Redesigning a nanobody against a Flavobacteriales nucleoid-associated protein

The starting design was a nanobody (VHH) with no well-defined position on its target, the nucleoid-associated protein A9Q86_08975 from Flavobacteriales. All structures and binding outcomes described here were computed rather than measured.

Target sequence: MFGDMMGMMGKLKETQKKVEATKERLHNVLIDMNSHDEKVKVTITANRTLKSITIDDELLQDKDMLEDYLILTINKAIARATTVHETEVSAVAKEGMPNIPGMDMFK

Starting nanobody: QVQLQESGGGLVQPGGSLRLSCAASGSISVSSDWGWYRQAPGKQREPVAISLYFGIILYAEPVKGRFTISRDNAQNKVYLQMNSLKPEDTAVYYCWLNEFPTGRHSWGQGTQVTVSS

Here is the predicted structure of the unmutated complex.
Amino acid sequence: MFGDMMGMMGKLKETQKKVEATKERLHNVLIDMNSHDEKVKVTITANRTLKSITIDDELLQDKDMLEDYLILTINKAIARATTVHETEVSAVAKEGMPNIPGMDMFK
Amino acid sequence: QVQLQESGGGLVQPGGSLRLSCAASGSISVSSDWGWYRQAPGKQREPVAISLYFGIILYAEPVKGRFTISRDNAQNKVYLQMNSLKPEDTAVYYCWLNEFPTGRHSWGQGTQVTVSS
């Protein structure tokens, strides 16, 4: 039926707009991640853009330790941002695509 | 109607890997959705991974971090990379296609994946 094709095309366009709007909002969602002793502090967006890094002057005395703190803290920030991003975007996608078999089985 | 053909199934030990492939018989719009479903003996067919046309990928919770869906729009193919396989992954795996703009669903005949020591 022509109406079914028109309805699907409109739903796909609406879902695309919502996904794009969600990705734009996630650029403004800030995530703070600290090392266990707070000597390294990282702020990243949920779109995984680093905004700031703060380093305690004590770490400047030991290059290898500084590098390890940075790697650990930044990777934790990226992991958290990735989870936020995937959760928000998949929720919008699931809402917009109800005709996919078994869609309710995705979180 | 589009025909789908799966390949790459087989017998593998726990912890092993397999890569499933699915090819479509004709040109498929890049705006189409692809997916992998599975059906274990005595159970209903369930979704495993869905690749939506706008780049969103959905994974069922039991396979997150272990399975990766990918598509090749130029060759009208979808893949499922299956790592760290477990006995509970044993099932017939089906390729699924939701064609744009018709909304027509197509299913492959399935490929058996068996994870056993």
């Amino acid at each position: 039926m022509f109406g079914d094709m028109m309805g699907m095309m409109g739903k796909l366009k609406e879902t695309q707009k919502k996904v794009e709007a969600t990705k734009e909002r996630l650029h403004n969602v800030l995530i703070d991640m600290n090392s266990h002793d707070e000597k390294v502090k990282v702020t990243i967006t949920a779109n995984r853009t680093l905004k700031s890094i703060t380093i305690d002057d004590e770490l400047l005395q030991d290059k290898d330790m500084l590098e390890d703190y940075l790697i650990l803290t930044i990777n934790k920030a990226i992991a958290r941002a990735t989870t936020v991003h995937e959760t928000e975007v998949s929720a919008v996608a699931k809402e917009g695509m109800p005709n996919i078999p078994g869609m309710d089985m995705f979180k | 109607q589009v025909q789908l053909q799966e390949s790459g199934g087989g017998l593998v030990q726990p912890g092993g890997s397999l890569r499933l492939s699915c090819a479509a018989s004709g040109s498929i719009s890049v705006s189409s959705d692809w997916g992998w479903y599975r059906q274990a003996p005595g159970k209903q067919r369930e979704p495993v991974a869905i690749s939506l046309y706008f780049g969103i990928i959905l994974y069922a919770e039991p396979v997150k971090g272990r399975f990766t869906i990918s598509r090749d729009n130029a060759q009208n193919k979808v893949y499922l990379q299956m790592n760290s396989l477990k006995p509970e992954d044993t099932a017939v795996y089906y390729c699924w296609l939701n064609e744009f703009p018709t909304g027509r669903h197509s299913w492959g005949q399935g490929t058996q994946v068996t994870v056993s020591s």

Residues are numbered sequentially along each chain, without an antibody numbering scheme. Every mutation was in the nanobody, and each variant was built on and compared with the template, meaning the best design up to that point.

1. Tyr59→Leu in CDR2 and Trp96→Phe at the base of CDR3 left predicted binding about the same. Both mutations replaced an aromatic residue with a smaller hydrophobic one and removed a hydrogen-bonding group. The nanobody could not be placed reliably before or after, so neither side chain could be assigned a partner on the target. The starting design remained the template.

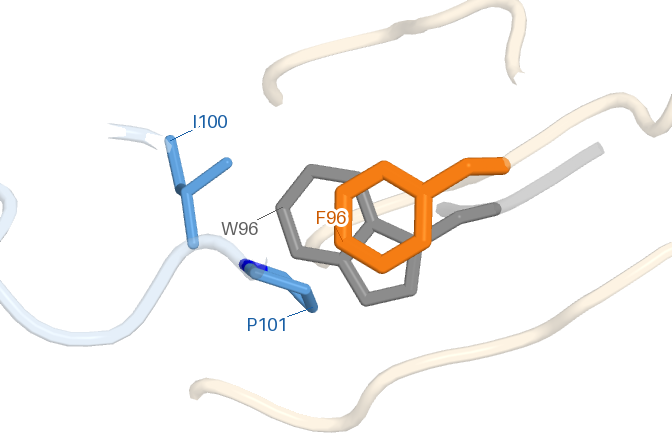
Trp96→Phe near target Ile100 and Pro101, with the old side chain in gray, the new one in orange and the target's residues in blue. These views use one predicted model apiece and draw its polar contacts as dashes; the text goes by what most predictions agree on, which may be fewer bonds.

2. With Glu99→Phe and His105→Asn, both in CDR3, predicted binding was weaker. The loop exchanged a negative charge for an aromatic ring, and an imidazole for a small amide. Its position on the target stayed uncertain, leaving no contacts to explain the decline, and the pair was dropped.

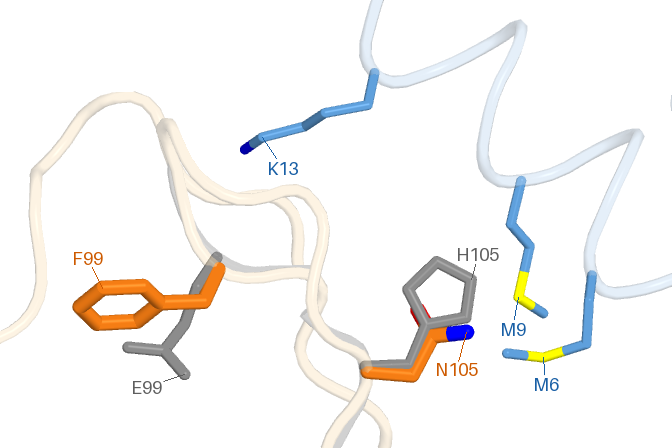
His105→Asn and Glu99→Phe with target Met6, Met9 and Lys13, the old binder laid onto the new pose.

3. Asn98→Phe and Gly103→Phe, again in CDR3, were computed to be unfavorable. The rings added considerable hydrophobic surface, and replacing glycine would also have restricted the backbone, but no definite binding mode emerged. Simply making this loop greasier was apparently not enough, and the template stayed as it was.

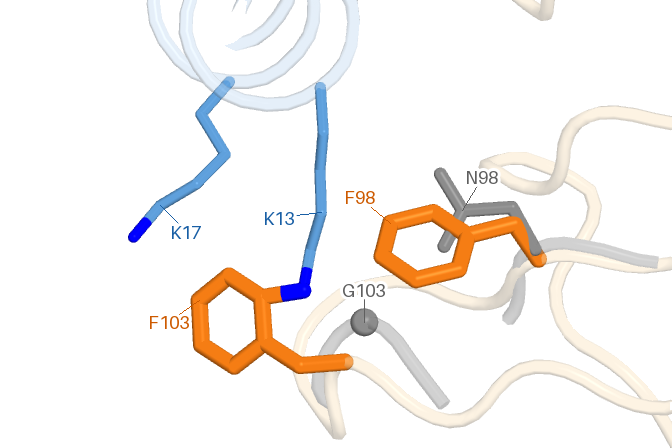
Gly103→Phe and Asn98→Phe with target Lys13 and Lys17, the old binder superimposed on the new pose.

4. The CDR3 mutations Gly103→Gln and His105→Asp decreased predicted affinity. This time the additions were polar, a neutral amide and a carboxylate. With the complex still poorly defined, the loss could not be traced to a contact or to either mutation alone, and the variant was set aside.

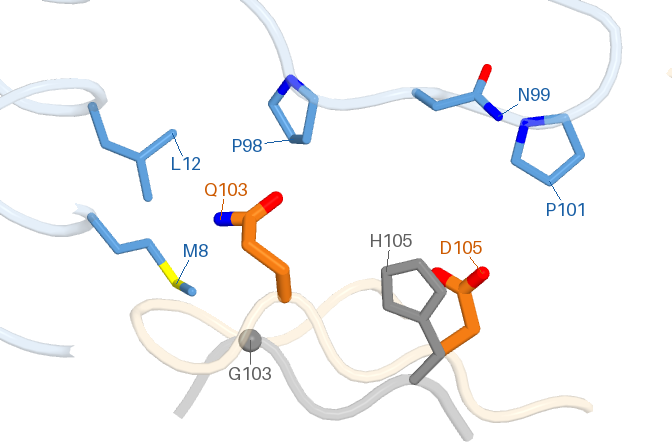
Gly103→Gln and His105→Asp with target Met8, Leu12, Pro98, Asn99 and Pro101.

5. In CDR2, Leu52→Asn and Ile56→Tyr made no appreciable difference to the modelled interaction. One aliphatic side chain became polar and the other became a large aromatic, yet the nanobody still had no dependable orientation. The result therefore said little about what these positions would need in a formed interface, and neither mutation was kept.

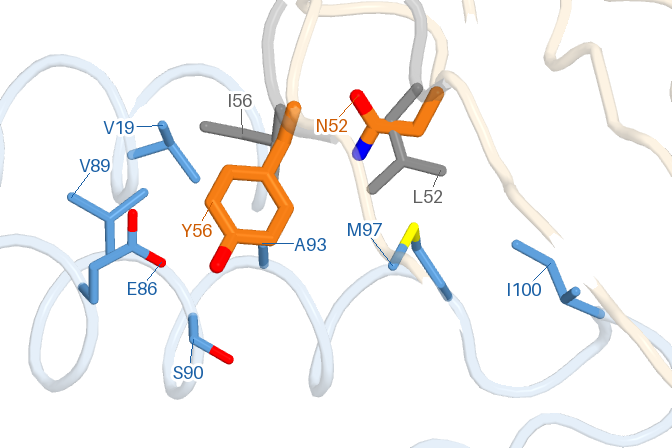
Ile56→Tyr and Leu52→Asn with target Val19, Glu86, Val89, Ser90, Ala93, Met97 and Ile100.

6. Ser31→Phe in CDR1 was combined with Ile56→Val in CDR2, and the modelled interaction got stronger. For the first time the nanobody took up a credible position. Its Val56 rested against target Val19, Val89 and Ala93, a patch of small hydrophobic side chains contributed by two helical stretches. Valine keeps the branching of isoleucine with one carbon fewer, which may have allowed a closer approach. The new Phe31 made no consistent contact, although it could have influenced the shape of its loop, so the credit belonged to the pair. This variant became the template.

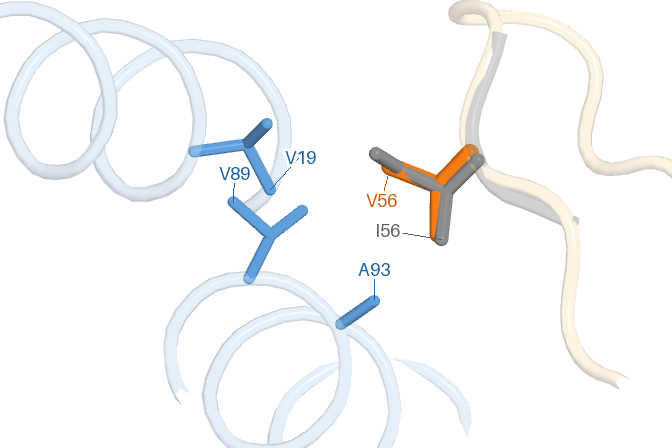
Ile56→Val with target Val19, Val89 and Ala93.

7. Predicted affinity decreased with Ile50→Tyr and Tyr53→Gln, both in CDR2. In the template, Ile50 lay against Ile100 and Phe106 in the target's C-terminal region. The nanobody's Tyr53 leaned on target Leu12 and formed hydrogen bonds to that residue's backbone and to target Gln16. After the mutations, the placement became uncertain again. Glutamine can form hydrogen bonds but lacks the broad face of a ring, while tyrosine may have been too bulky at position 50. Either could have unsettled the interface, and both were discarded.

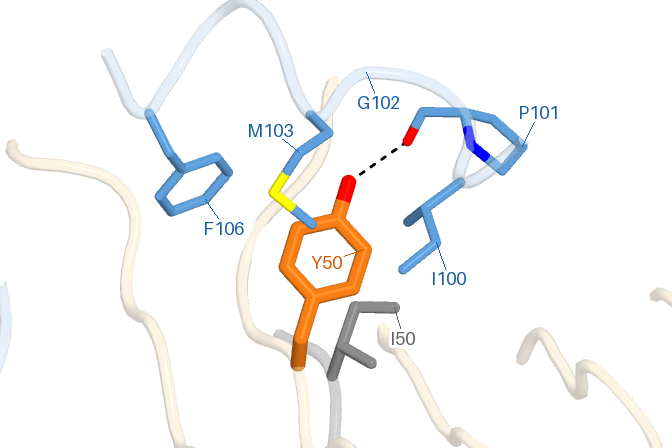
Ile50→Tyr with target Ile100, Pro101, Gly102, Met103 and Phe106.

8. Val56→Met in CDR2 and Phe100→Ser in CDR3 gave weaker predicted binding. The nanobody's Val56 had occupied the patch formed by target Val19, Val89 and Ala93, and its Phe100 had covered Met8, Met9 and Leu12 on the target's N-terminal helix. The variant thus altered two separate hydrophobic sites, and it no longer docked convincingly. Methionine may have been too long for the first site, or serine too polar for the second. The template was retained.

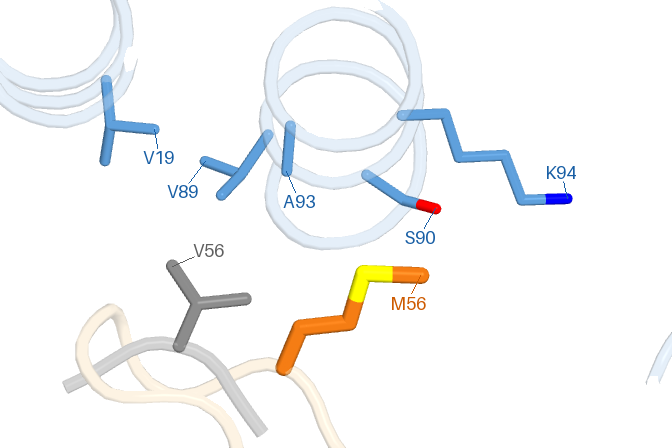
Val56→Met with target Val19, Val89, Ser90, Ala93 and Lys94.

9. Phe54→Val in CDR2 and Gly103→Gln in CDR3 increased predicted affinity. The phenylalanine had contacted target Thr15, Gln16, Val19 and Ala93, whereas the smaller valine sat along the N-terminal helix at Leu12, Thr15 and Gln16. Where the glycine had only grazed target Met8, glutamine lay against it and formed a hydrogen bond to target Asn99. These changes apparently outweighed the loss of the contact between nanobody Leu52 and target Met97, and of the hydrogen bond from nanobody Tyr53 to target Gln16. The same glutamine had been part of the unfavorable fourth variant, so its partner mutation or the surrounding interface probably mattered. Both mutations were carried forward.

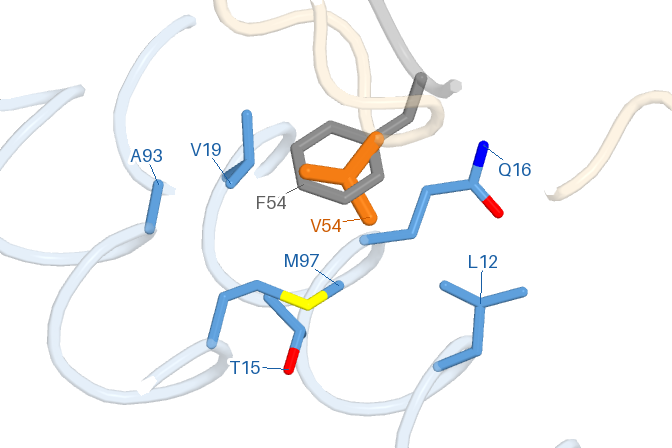
Phe54→Val with target Leu12, Thr15, Gln16, Val19, Ala93 and Met97.

10. After Phe31→Leu in CDR1 and Leu58→Asn in CDR2, the modelled interaction got much weaker. By this stage the template's Phe31 had settled onto target Met9 and Leu12, and its Leu58 touched target Ser90, Met103 and Phe106. The variant could not be positioned with any confidence. A plausible reading is that leucine offered the helix less surface than the ring had, while asparagine was a poor match for largely nonpolar neighbors. Neither change was adopted.

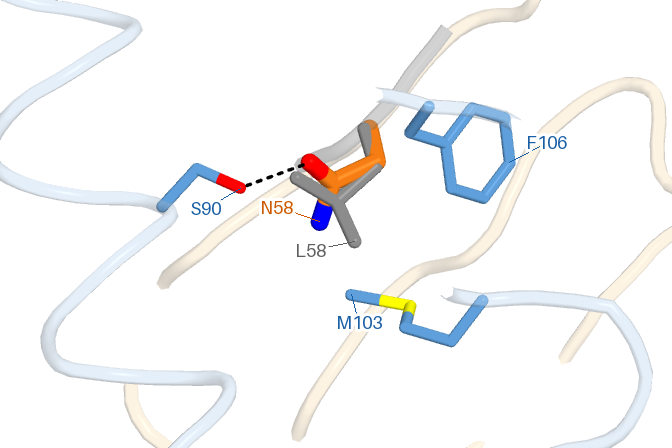
Leu58→Asn with target Ser90, Met103 and Phe106.

11. Ile50→Pro in CDR2 with Pro101→Met in CDR3 was computed to be strongly unfavorable. The contacts did little to explain so large an effect. Position 50 still touched target Phe106, and position 101 shifted from target Met5 and Met8 to Met5 and Met9. The nanobody's Leu52 gained target Ile100, while its Phe100 exchanged target Met9 for Met97. Proline lacks a backbone NH and may have strained the strand leading into CDR2, though its effect was not isolated. The template was unchanged.

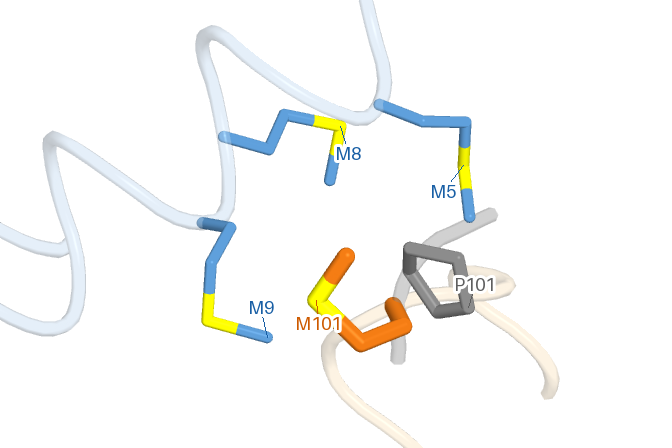
Pro101→Met with target Met5, Met8 and Met9.

12. Asp33→Asn in CDR1 with Pro101→Leu in CDR3 gave stronger predicted binding. The proline had touched target Met5 and Met8, and leucine now spread across Met8, Met9 and Leu12, a hydrophobic helix face well suited to an aliphatic side chain. Asn33 only brushed target Met97 and Ile100, much as the aspartate had brushed Met97, but removing a charge beside nonpolar residues may have helped. Elsewhere, nanobody Leu52 regained target Met97, and nanobody Tyr53 recovered its hydrogen bond to the target's Leu12 backbone and leaned on Gln16. In exchange, nanobody Phe31, Val54 and Val56 lost touch with target Met9, Thr15 and Val19, respectively. The variant became the new template.

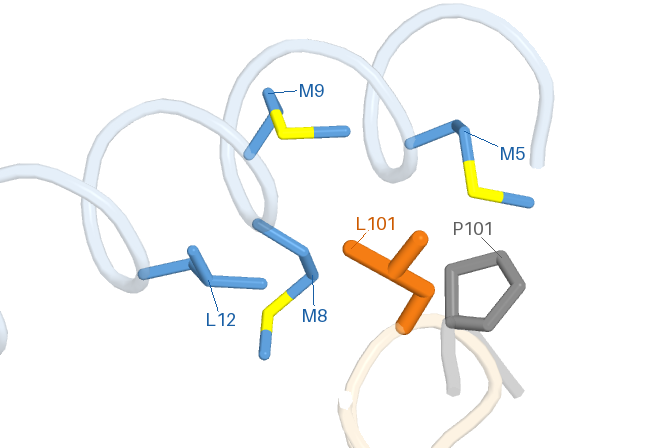
Pro101→Leu with target Met5, Met8, Met9 and Leu12.

13. With Trp34→Met in CDR1 and Phe100→Ala in CDR3, predicted affinity increased. Position 34 had no persistent contact with the target in either form. The phenylalanine had reached target Met8, Lys11, Leu12 and Met97, and alanine kept only Leu12, so the local contacts did not account for the gain. However, nanobody Phe31 picked up target Met9 and Lys13, while nanobody Tyr53 let go of target Gln16. Removing bulk may have allowed the loops to settle differently around the helix, and unlike the serine tried earlier, alanine kept position 100 nonpolar. Both mutations entered the template.

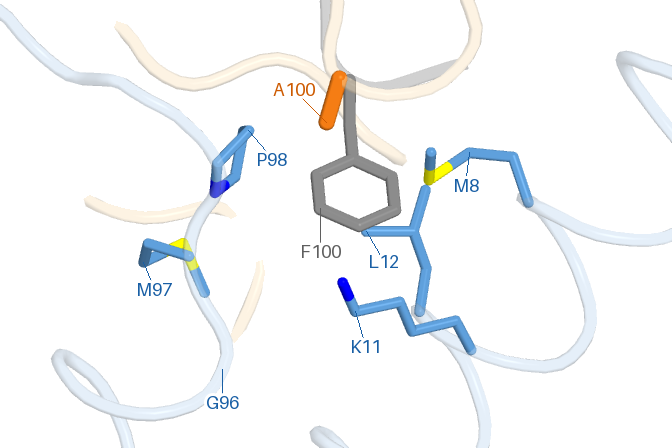
Phe100→Ala with target Met8, Lys11, Leu12, Gly96, Met97 and Pro98.

14. Phe31→Thr in CDR1 and Ala100→Lys in CDR3 made predicted binding far weaker. The ring had spanned target Met9, Leu12 and Lys13, whereas threonine reached only Leu12. Lysine touched target Leu12 as alanine had, but brought a charge to a hydrophobic surface. Nanobody Leu101 also lost target Met8, and nanobody His105 lost its hydrogen bond to the backbone of target Asn99. Reduced coverage of the helix and a disturbed CDR3 could both have contributed, and the variant was rejected.

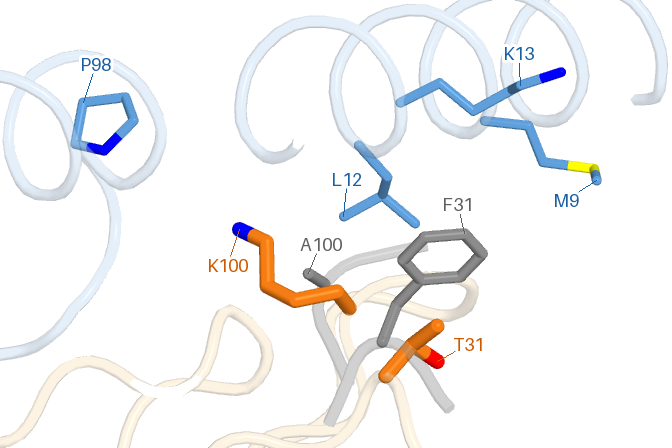
Ala100→Lys and Phe31→Thr with target Met9, Leu12, Lys13 and Pro98.

15. When Leu52→Met and Leu58→Arg were introduced in CDR2, the modelled interaction got weaker. Methionine preserved the leucine's contact with target Met97 and extended to Met103. At position 58, leucine had lain against target Lys94, Met103 and Phe106, while arginine touched Ser90 and Phe106. Nanobody Val54 also lost target Met97. A positive charge was perhaps ill suited to a hydrophobic site bordered by a lysine, although a cost from the methionine could not be excluded. The template kept both leucines.

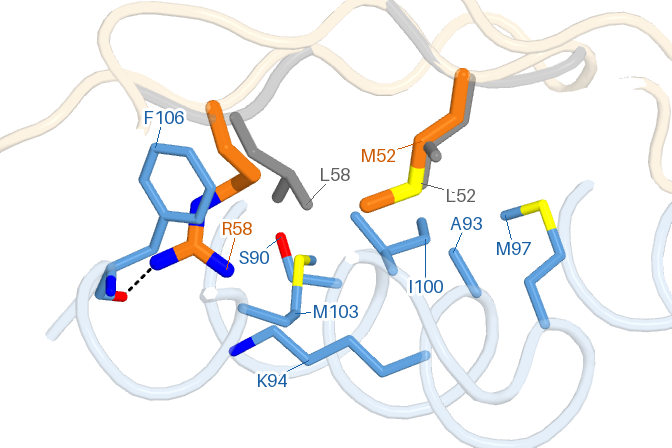
Leu58→Arg and Leu52→Met with target Ser90, Ala93, Lys94, Met97, Ile100, Met103 and Phe106.

16. Tyr53→Leu in CDR2 and Asn98→Trp in CDR3 sharply decreased predicted affinity. Leucine maintained the tyrosine's contacts with target Leu12 and Met97, but the hydrogen bond to the Leu12 backbone disappeared. Tryptophan pressed against target Pro98, where asparagine had only skimmed Pro98 and Ile100. The rest of the interface shifted too: nanobody Val54 traded target Val19 for Thr15, nanobody Val56 gained target Val19 and Val89, and nanobody Phe31 came away from target Leu12 and Lys13. The added packing apparently could not make up for the lost hydrogen bond and aromatic contacts, and the mutations were not kept.

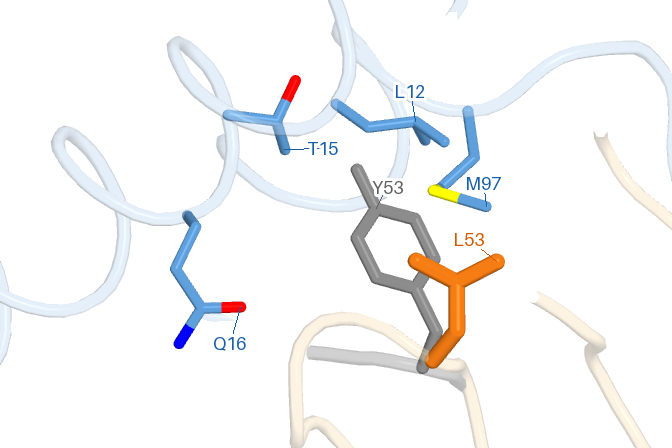
Tyr53→Leu with target Leu12, Thr15, Gln16 and Met97.

The best design overall was variant 13, with far stronger predicted binding than the starting nanobody and an interface modelled with moderate confidence. It carried Ser31→Phe, Asp33→Asn, Trp34→Met, Phe54→Val, Ile56→Val, Phe100→Ala, Pro101→Leu and Gly103→Gln.

Final nanobody: QVQLQESGGGLVQPGGSLRLSCAASGSISVFSNMGWYRQAPGKQREPVAISLYVGVILYAEPVKGRFTISRDNAQNKVYLQMNSLKPEDTAVYYCWLNEALTQRHSWGQGTQVTVSS

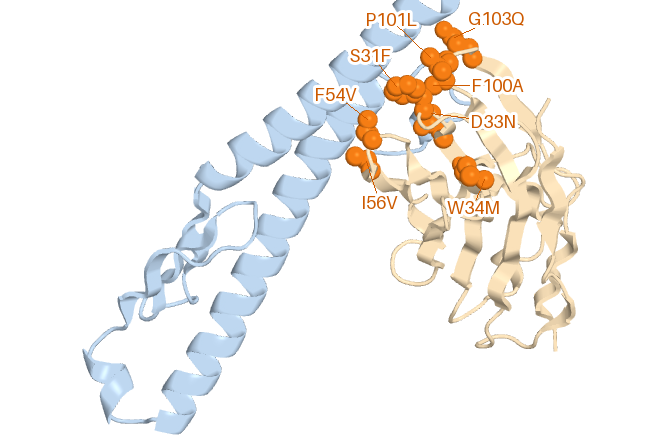
The whole final complex, with the target in pale blue, the nanobody in pale orange and the side chains that differ from the start as orange spheres.

Overall, the predictions favored a largely hydrophobic binding surface supported by hydrogen bonds to the target's backbone. Because mutations came in pairs, the preferences at single positions are inferences. Against the target's N-terminal helix, from Met5 to Lys13, the favored arrangement was an aromatic Phe31, a small nonpolar Ala100 and an aliphatic Leu101, with Tyr53 supplying both a ring and a hydrogen bond. All of these converged on target Leu12. Compact valines at nanobody positions 54 and 56 suited the surface around target Gln16, Val19, Ser90 and Ala93.

Toward the target's C-terminus, the models favored uncharged aliphatic residues: Ile50 on target Phe106, Leu52 on target Met97, and Leu58 on target Lys94, Met103 and Phe106. The nanobody's Trp96, Gln103 and His105 lined the target loop from Pro98 to Pro101, with the histidine bonding to its backbone. Framework residues Tyr37, Glu46 and Pro47, which were never varied, extended the interface along target Pro101 to Phe106.

The predictions argued against shrinking the aromatic residues at nanobody positions 31 and 53, placing polar or charged side chains at 58 or 100, and putting proline or tyrosine at 50. Variants with a large aromatic at 98 were also computed to be unfavorable. Added bulk was no dependable route to stronger predicted binding, and the favored designs combined a few well-placed rings with smaller hydrophobic side chains around them.